# Mutating a minibinder against a bacterial transcriptional regulator

The starting design is a 92-residue minibinder that meets its target, a bacterial transcriptional regulator, through helices 2, 3 and 4.

Target sequence: MIQLTDIANALSDPNRVRLLAACLDGERCVCQLVELIDLSNASISKHLSMLKRAGLLESRKEGRWVHYRSPDAPTAMVSDAINFVKSHALNDEAILADVIKLKEIDAIEPCDLARMQREGCCVGKAMGNGQ

Starting design: GGEFEKIIEEVEKEVENYPPEIKERAKKALSKIKEKYEKFKENDGEAAKELREEVKELAQEAASNPSPEALIVLLLKLAAVVLEAEKKLKKQ

A model of the two together, with the target as the first chain:
Amino acid sequence: MIQLTDIANALSDPNRVRLLAACLDGERCVCQLVELIDLSNASISKHLSMLKRAGLLESRKEGRWVHYRSPDAPTAMVSDAINFVKSHALNDEAILADVIKLKEIDAIEPCDLARMQREGCCVGKAMGNGQ
Amino acid sequence: GGEFEKIIEEVEKEVENYPPEIKERAKKALSKIKEKYEKFKENDGEAAKELREEVKELAQEAASNPSPEALIVLLLKLAAVVLEAEKKLKKQ
Repeated sequence: MIQLTDIANALSDPNRVRLLAACLDGERCVCQLVELIDLSNASISKHLSMLKRAGLLESRKEGRWVHYRSPDAPTAMVSDAINFVKSHALNDEAILADVIKLKEIDAIEPCDLARMQREGCCVGKAMGNGQ
Repeated sequence: GGEFEKIIEEVEKEVENYPPEIKERAKKALSKIKEKYEKFKENDGEAAKELREEVKELAQEAASNPSPEALIVLLLKLAAVVLEAEKKLKKQ
């Protein structure tokens, strides 16, 4: 009951659904997610925290930056919720537009992107960070 | 040749393994993607050329990462690039 309610609550906001979808194909740093969605850094961080609390995302800290990704070993309920979002994302124009914008965002080195947003992010020599 | 058709064949095989309601949504999306892509096959405009380049990139991704999870995400990316190309045609 509690996990089901947490999942339902996390998915009750369109920006949280967009954030979840943005992490389906790989890891994203907060700066990339802030660039994607026109909300304050604080609002994006709160949304990500709610998704993480529901088990829909996992986070990893690298230096002073936080990265988010799909969970490695989700419960059956979390897996069902992610698949629900995946299958509906295929026909959602807003999510499809986000995929295109993410391709543009991914082409920007994280350090350059963070500089545009007031903070440095030196991930090494590229998205791969160290090789 | 046919990079698009190769992607579609791989995705169609994997979609058949999904639970029924997810499978049906994926099949509808595939049908829409195929229909929209047909409009670009003989088009020489910039949007069509860009779409063909993006499809080539996705085909390379499919060849190098055949996991079932990757194939649905690949379908998502394919849907996005086809929709974007369609929007560019409408922009004048």

Binder helix 4 supplies most of the contacts, reaching the target's loop residues Leu24 and Asp25 and a helical surface that includes Leu90, Leu96, Val99 and Ile100. Helix 2 lies against the target's Asn83, Ser87, His88 and Leu90, while helix 3 forms salt bridges with its Lys103.

All structures and binding changes here are computed, not measured. Each trial mutates the current lead, initially the starting design, and is compared with it.

## Trial 1: A29L

Problem: Ala29, in binder helix 2, packs against the target's Leu90. What does a larger leucine do here?

Solution: Predicted affinity decreases sharply, and the mutation is dropped. No reliable bound structure emerges, but a plausible reading is that the space beside Leu90 is too tight for leucine.

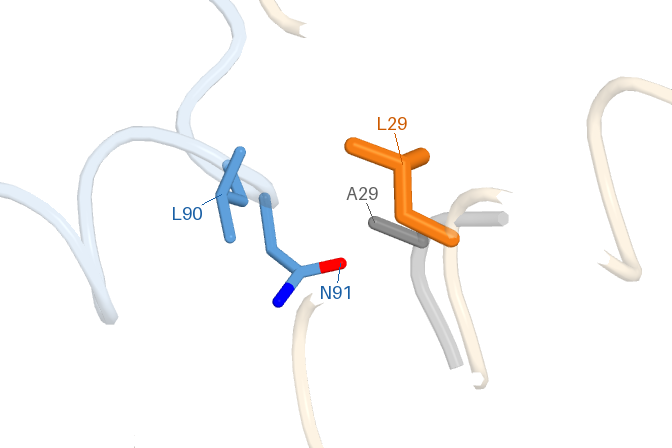
A29L near the target's Leu90 and Asn91, with the old side chain gray, the new one orange and target residues blue. Dashes in these pictures mark polar contacts in a single prediction; the text counts only contacts that most of the models share.

## Trial 2: E54R

Problem: Glu54, in binder helix 3, forms a salt bridge with the target's Lys103. What follows when arginine reverses the charge?

Solution: The modelled interaction gets weaker, so Glu54 stays. The binder's placement becomes uncertain; presumably an attraction to Lys103 has turned into repulsion.

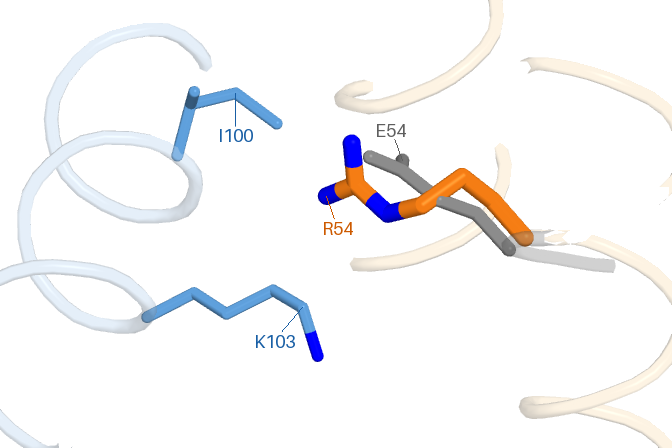
E54R with the target's Ile100 and Lys103.

## Trial 3: E57T

Problem: Glu57, also in binder helix 3, pairs with the same target lysine. How does a short, neutral threonine fare?

Solution: Predicted affinity is essentially unchanged, and the current lead stands. Thr57 makes no consistent contact with the target, which suggests that this salt bridge is dispensable while Glu54 remains.

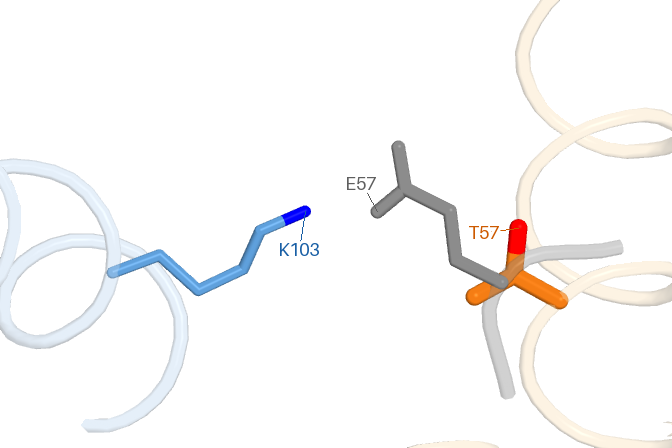
E57T beside the target's Lys103.

## Trial 4: K77Y

Problem: Lys77, in binder helix 4, rests against the target's Asp25 and forms a salt bridge with it. What happens with tyrosine?

Solution: The modelled interaction gets much weaker, and Lys77 is retained. The complex cannot be modelled with confidence. Losing the positive charge is a likely cause, though the bulky ring may also fit poorly.

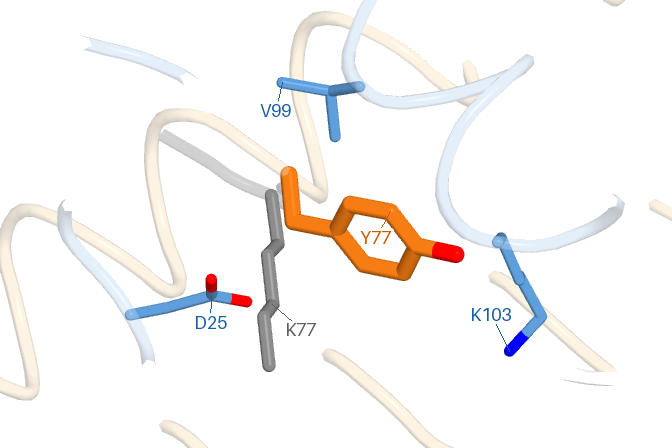
K77Y with the target's Asp25, Val99 and Lys103.

## Trial 5: A80K

Problem: Ala80, in binder helix 4, sits against the target's Leu96, Val99 and Ile100. What is the effect of lysine?

Solution: A large decrease in predicted affinity rules the mutation out. There is no dependable structure to inspect, but a long, charged side chain probably finds neither room nor a polar partner in this hydrophobic patch.

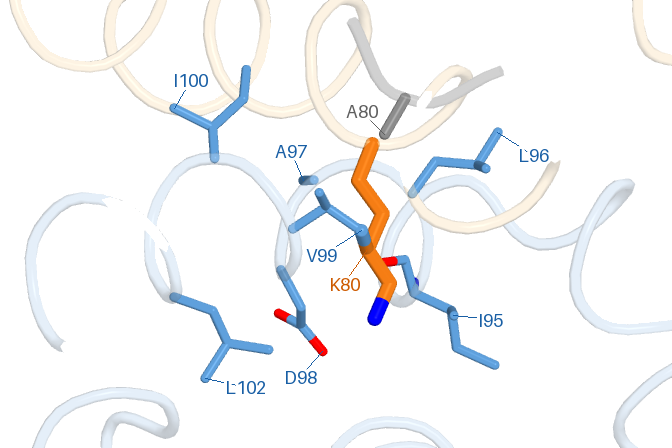
A80K amid target residues including Leu96, Val99 and Ile100.

## Trial 6: A29M

Problem: Binder Ala29 touches the target's Leu90. How does methionine, which is long but flexible, behave there?

Solution: The modelled interaction gets far weaker, and alanine stays. Again the binding arrangement is unresolved. Leucine and methionine are both hydrophobic and both much larger than alanine, so size is the likely obstacle.

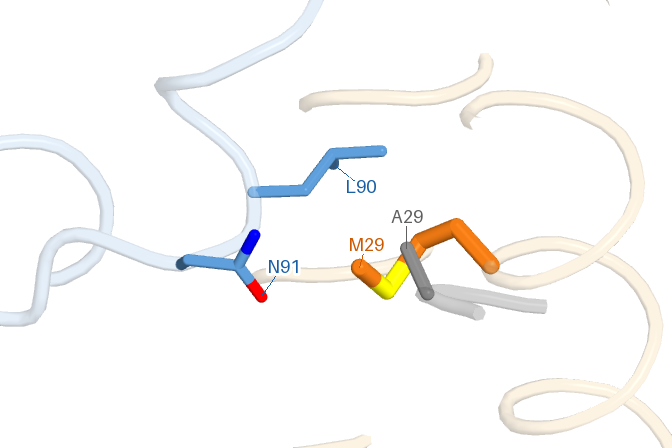
A29M near the target's Leu90 and Asn91.

## Trial 7: R25N

Problem: Arg25, in binder helix 2, packs against and hydrogen-bonds to the target's Ser87 and His88. What does the shorter asparagine do?

Solution: Predicted affinity increases, and R25N enters the current lead. Asn25 keeps the Ser87 contacts, loses His88 and gains a backbone hydrogen bond with the target's Asn91, which binder Lys28 now also touches. A compact polar residue may let this helix settle more comfortably.

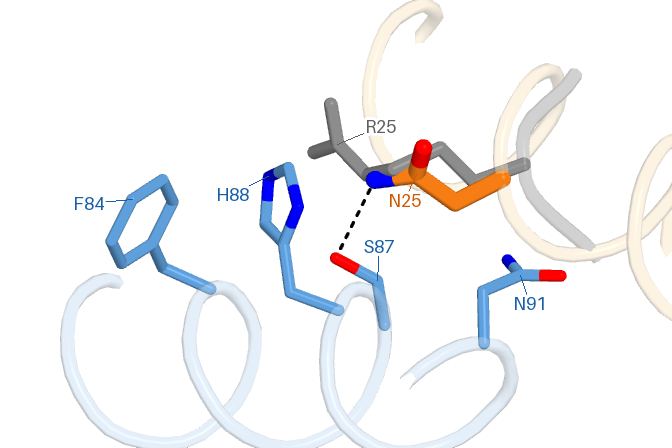
R25N with the target's Phe84, Ser87, His88 and Asn91.

## Trial 8: L76I

Problem: Leu76, in binder helix 4, contacts the target's Ala89, Leu90, Leu96 and Val99. Does its isomer isoleucine behave differently?

Solution: The modelled interaction gets stronger, so L76I is carried forward alongside R25N. Ile76 keeps Ala89 and Leu90 but trades Leu96 and Val99 for the target's Lys86. Branching nearer the backbone may suit this spot, although the contacts alone do not explain the gain.

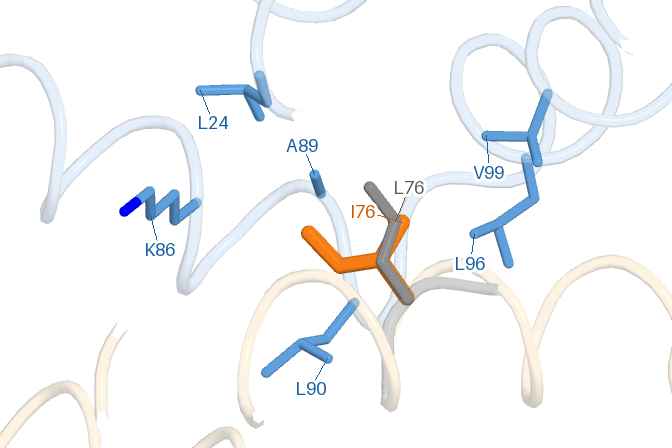
L76I among the target's Leu24, Lys86, Ala89, Leu90, Leu96 and Val99.

## Trial 9: I22H

Problem: Ile22, in binder helix 2, lies against the target's Asn83 and Ser87. How does histidine fare with these polar neighbours?

Solution: Predicted affinity decreases, and Ile22 remains. His22 touches Ser87 and hydrogen-bonds to it, but leaves Asn83. The new bond apparently does not make up for isoleucine's nonpolar fit.

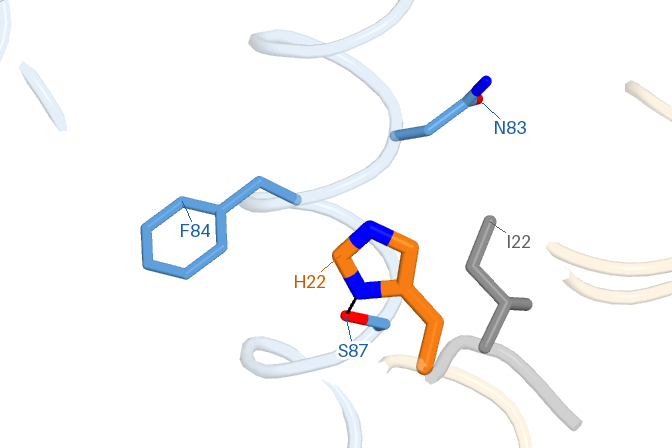
I22H with the target's Asn83, Phe84 and Ser87.

## Trial 10: I72T

Problem: Ile72, in binder helix 4, packs against the target's Lys86. What happens with threonine, similarly branched but smaller and polar?

Solution: The modelled interaction gets much weaker, leaving the current lead as it is. Thr72 still touches Lys86, so no lost partner explains the result. Threonine may offer too little nonpolar surface to the lysine's carbon chain.

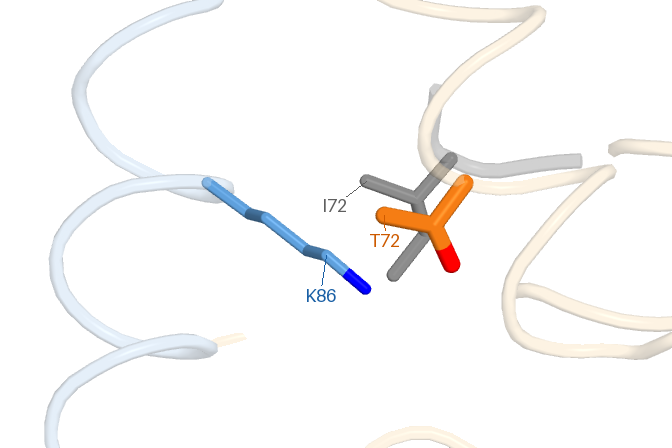
I72T beside the target's Lys86.

## Trial 11: E21I

Problem: Glu21, in the binder loop just before helix 2, hydrogen-bonds to the target's His88. What comes of a hydrophobic isoleucine?

Solution: Predicted affinity increases, and E21I joins R25N/L76I in the current lead. Ile21 gives up the His88 bond, packs against the target's Asn83 and Phe84, and makes a backbone hydrogen bond with its Ser87. Covering part of the phenylalanine is probably worth more than the lost polar contact.

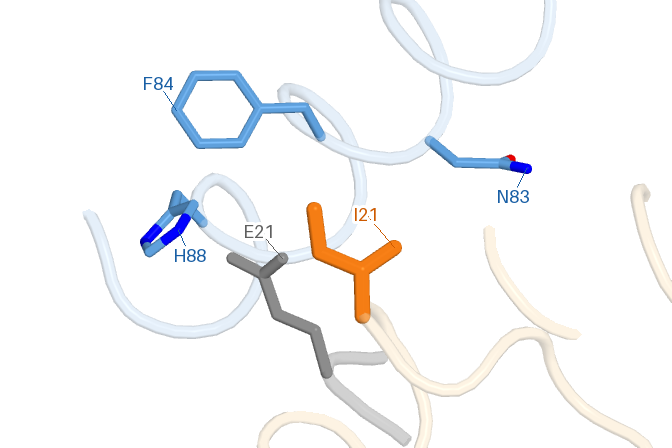
E21I with the target's Asn83, Phe84 and His88.

## Trial 12: I22H

Problem: Binder Ile22 still contacts the target's Asn83 and Ser87, but now follows Ile21. What does histidine do in this setting?

Solution: Once more the modelled interaction gets weaker, and isoleucine is kept. His22 now touches the target's Asn83, Lys86 and Ser87, without a hydrogen bond. Since both settings give a loss, the aliphatic shape seems to matter more than which neighbours are reached.

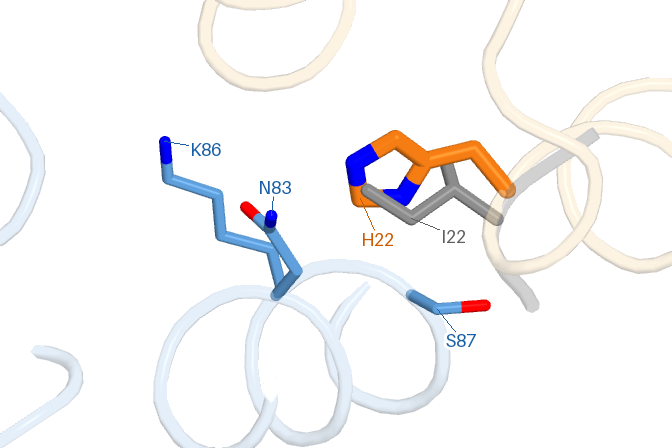
I22H with the target's Asn83, Lys86 and Ser87.

## Trial 13: K32R

Problem: Lys32, in binder helix 2, only grazes the target's Asn91. What changes with arginine?

Solution: Predicted affinity holds about level, and the mutation is not adopted. Arg32 hydrogen-bonds to Asn91 and to the backbone of the target's Leu90. Such bonds may simply replace ones with water, for little net gain.

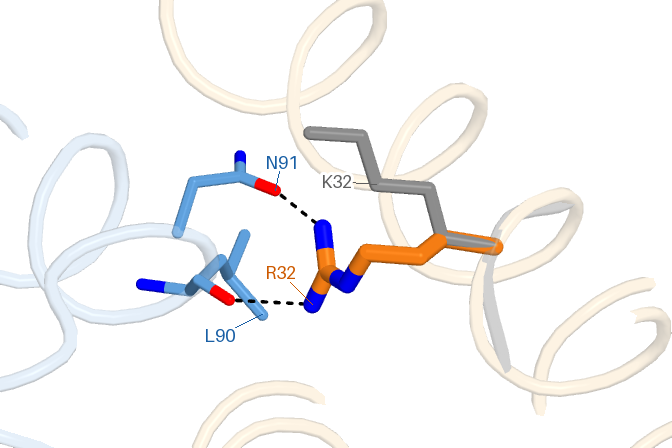
K32R near the target's Leu90 and Asn91.

## Trial 14: V73I

Problem: Val73, in binder helix 4, sits against the target's Leu24 and Asp25. What does isoleucine's extra carbon do?

Solution: The modelled interaction is about as strong as before, so Val73 stays. Ile73 keeps both contacts and also reaches the target's Lys86. There appears to be room for the added bulk, but little reward.

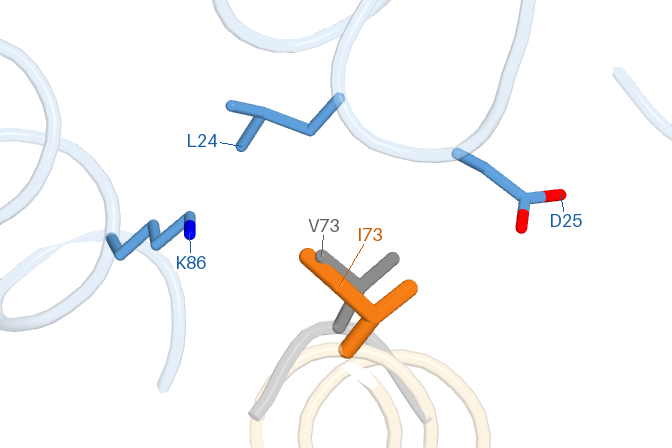
V73I with the target's Leu24, Asp25 and Lys86.

## Trial 15: E69N

Problem: Glu69, in binder helix 4, makes only marginal contact with the target's Lys86. How does neutral asparagine compare?

Solution: Predicted affinity decreases steeply, and Glu69 is kept. Asn69 packs against the target's Leu24 and hydrogen-bonds to that residue's backbone and to Lys86. Elsewhere, binder Ile72 gains contact with the target's Leu90, Leu75 loses it, and Lys77 stops packing against the target's Asp25. The helix may have shifted unfavorably, and losing a negative charge near Lys86 could add to the cost.

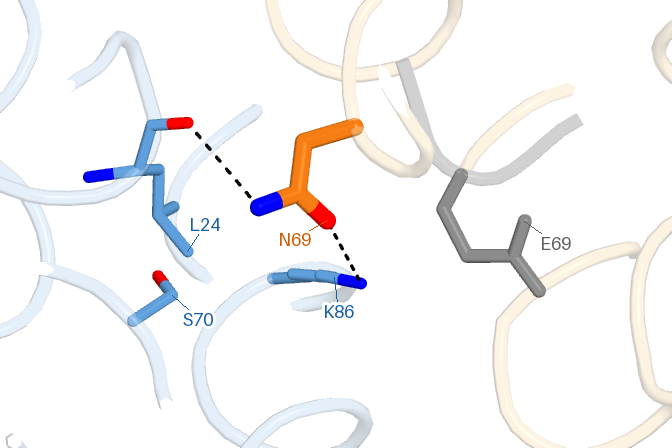
E69N with the target's Leu24, Ser70 and Lys86.

## Trial 16: I72T

Problem: Binder Ile72 still rests on the target's Lys86. How does threonine fare now that the current lead includes E21I?

Solution: The modelled interaction gets weaker, by less than in trial 10, and Ile72 stays. Thr72 again keeps the Lys86 contact. Reduced nonpolar surface would fit both results, though the contacts leave the cause open.

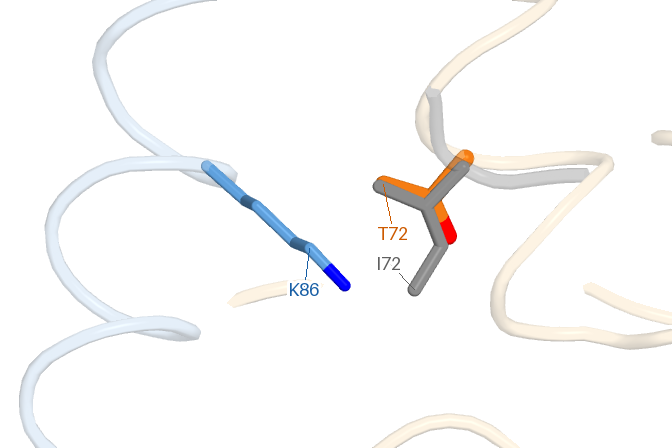
I72T next to the target's Lys86.

## The final design

The best design overall is E21I/R25N/L76I. Its predicted affinity is far higher than the starting design's, and its interface is modelled with confidence.

Final sequence: GGEFEKIIEEVEKEVENYPPIIKENAKKALSKIKEKYEKFKENDGEAAKELREEVKELAQEAASNPSPEALIVLLIKLAAVVLEAEKKLKKQ

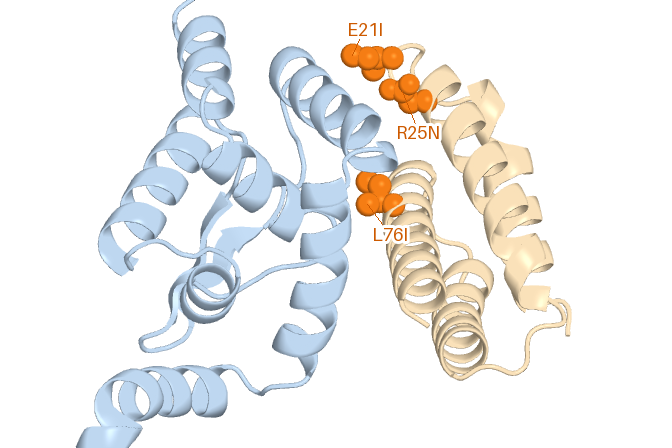
The whole final complex, with the target pale blue, the binder pale orange and the E21I/R25N/L76I side chains as orange spheres.

## What this target wants from a binder

The predictions favor closely fitting hydrophobic side chains along binder helix 4: isoleucine at 72 and 76 near the target's Lys86, valine or isoleucine at 73 against its Leu24, and alanine at 80 against its Leu96, Val99 and Ile100. Binder Leu75, Ala79, Leu83 and Glu84 also contribute contacts but were not varied.

Around helix 2, they favor isoleucine at 21 and 22 over the target's Asn83, Phe84 and Ser87, a compact asparagine at 25 bonded to Ser87, and a small alanine at 29 against Leu90.

Opposite charges are favored too: binder Glu54 with the target's Lys103, Lys77 with its Asp25, and possibly Glu69 near its Lys86. Binder positions 32 and 57 appear more tolerant.

The predictions disfavor bulk at binder position 29, lysine at 80, histidine at 22, threonine at 72, arginine at 54, tyrosine at 77 and asparagine at 69. Extra hydrogen bonds alone do not reliably increase predicted affinity.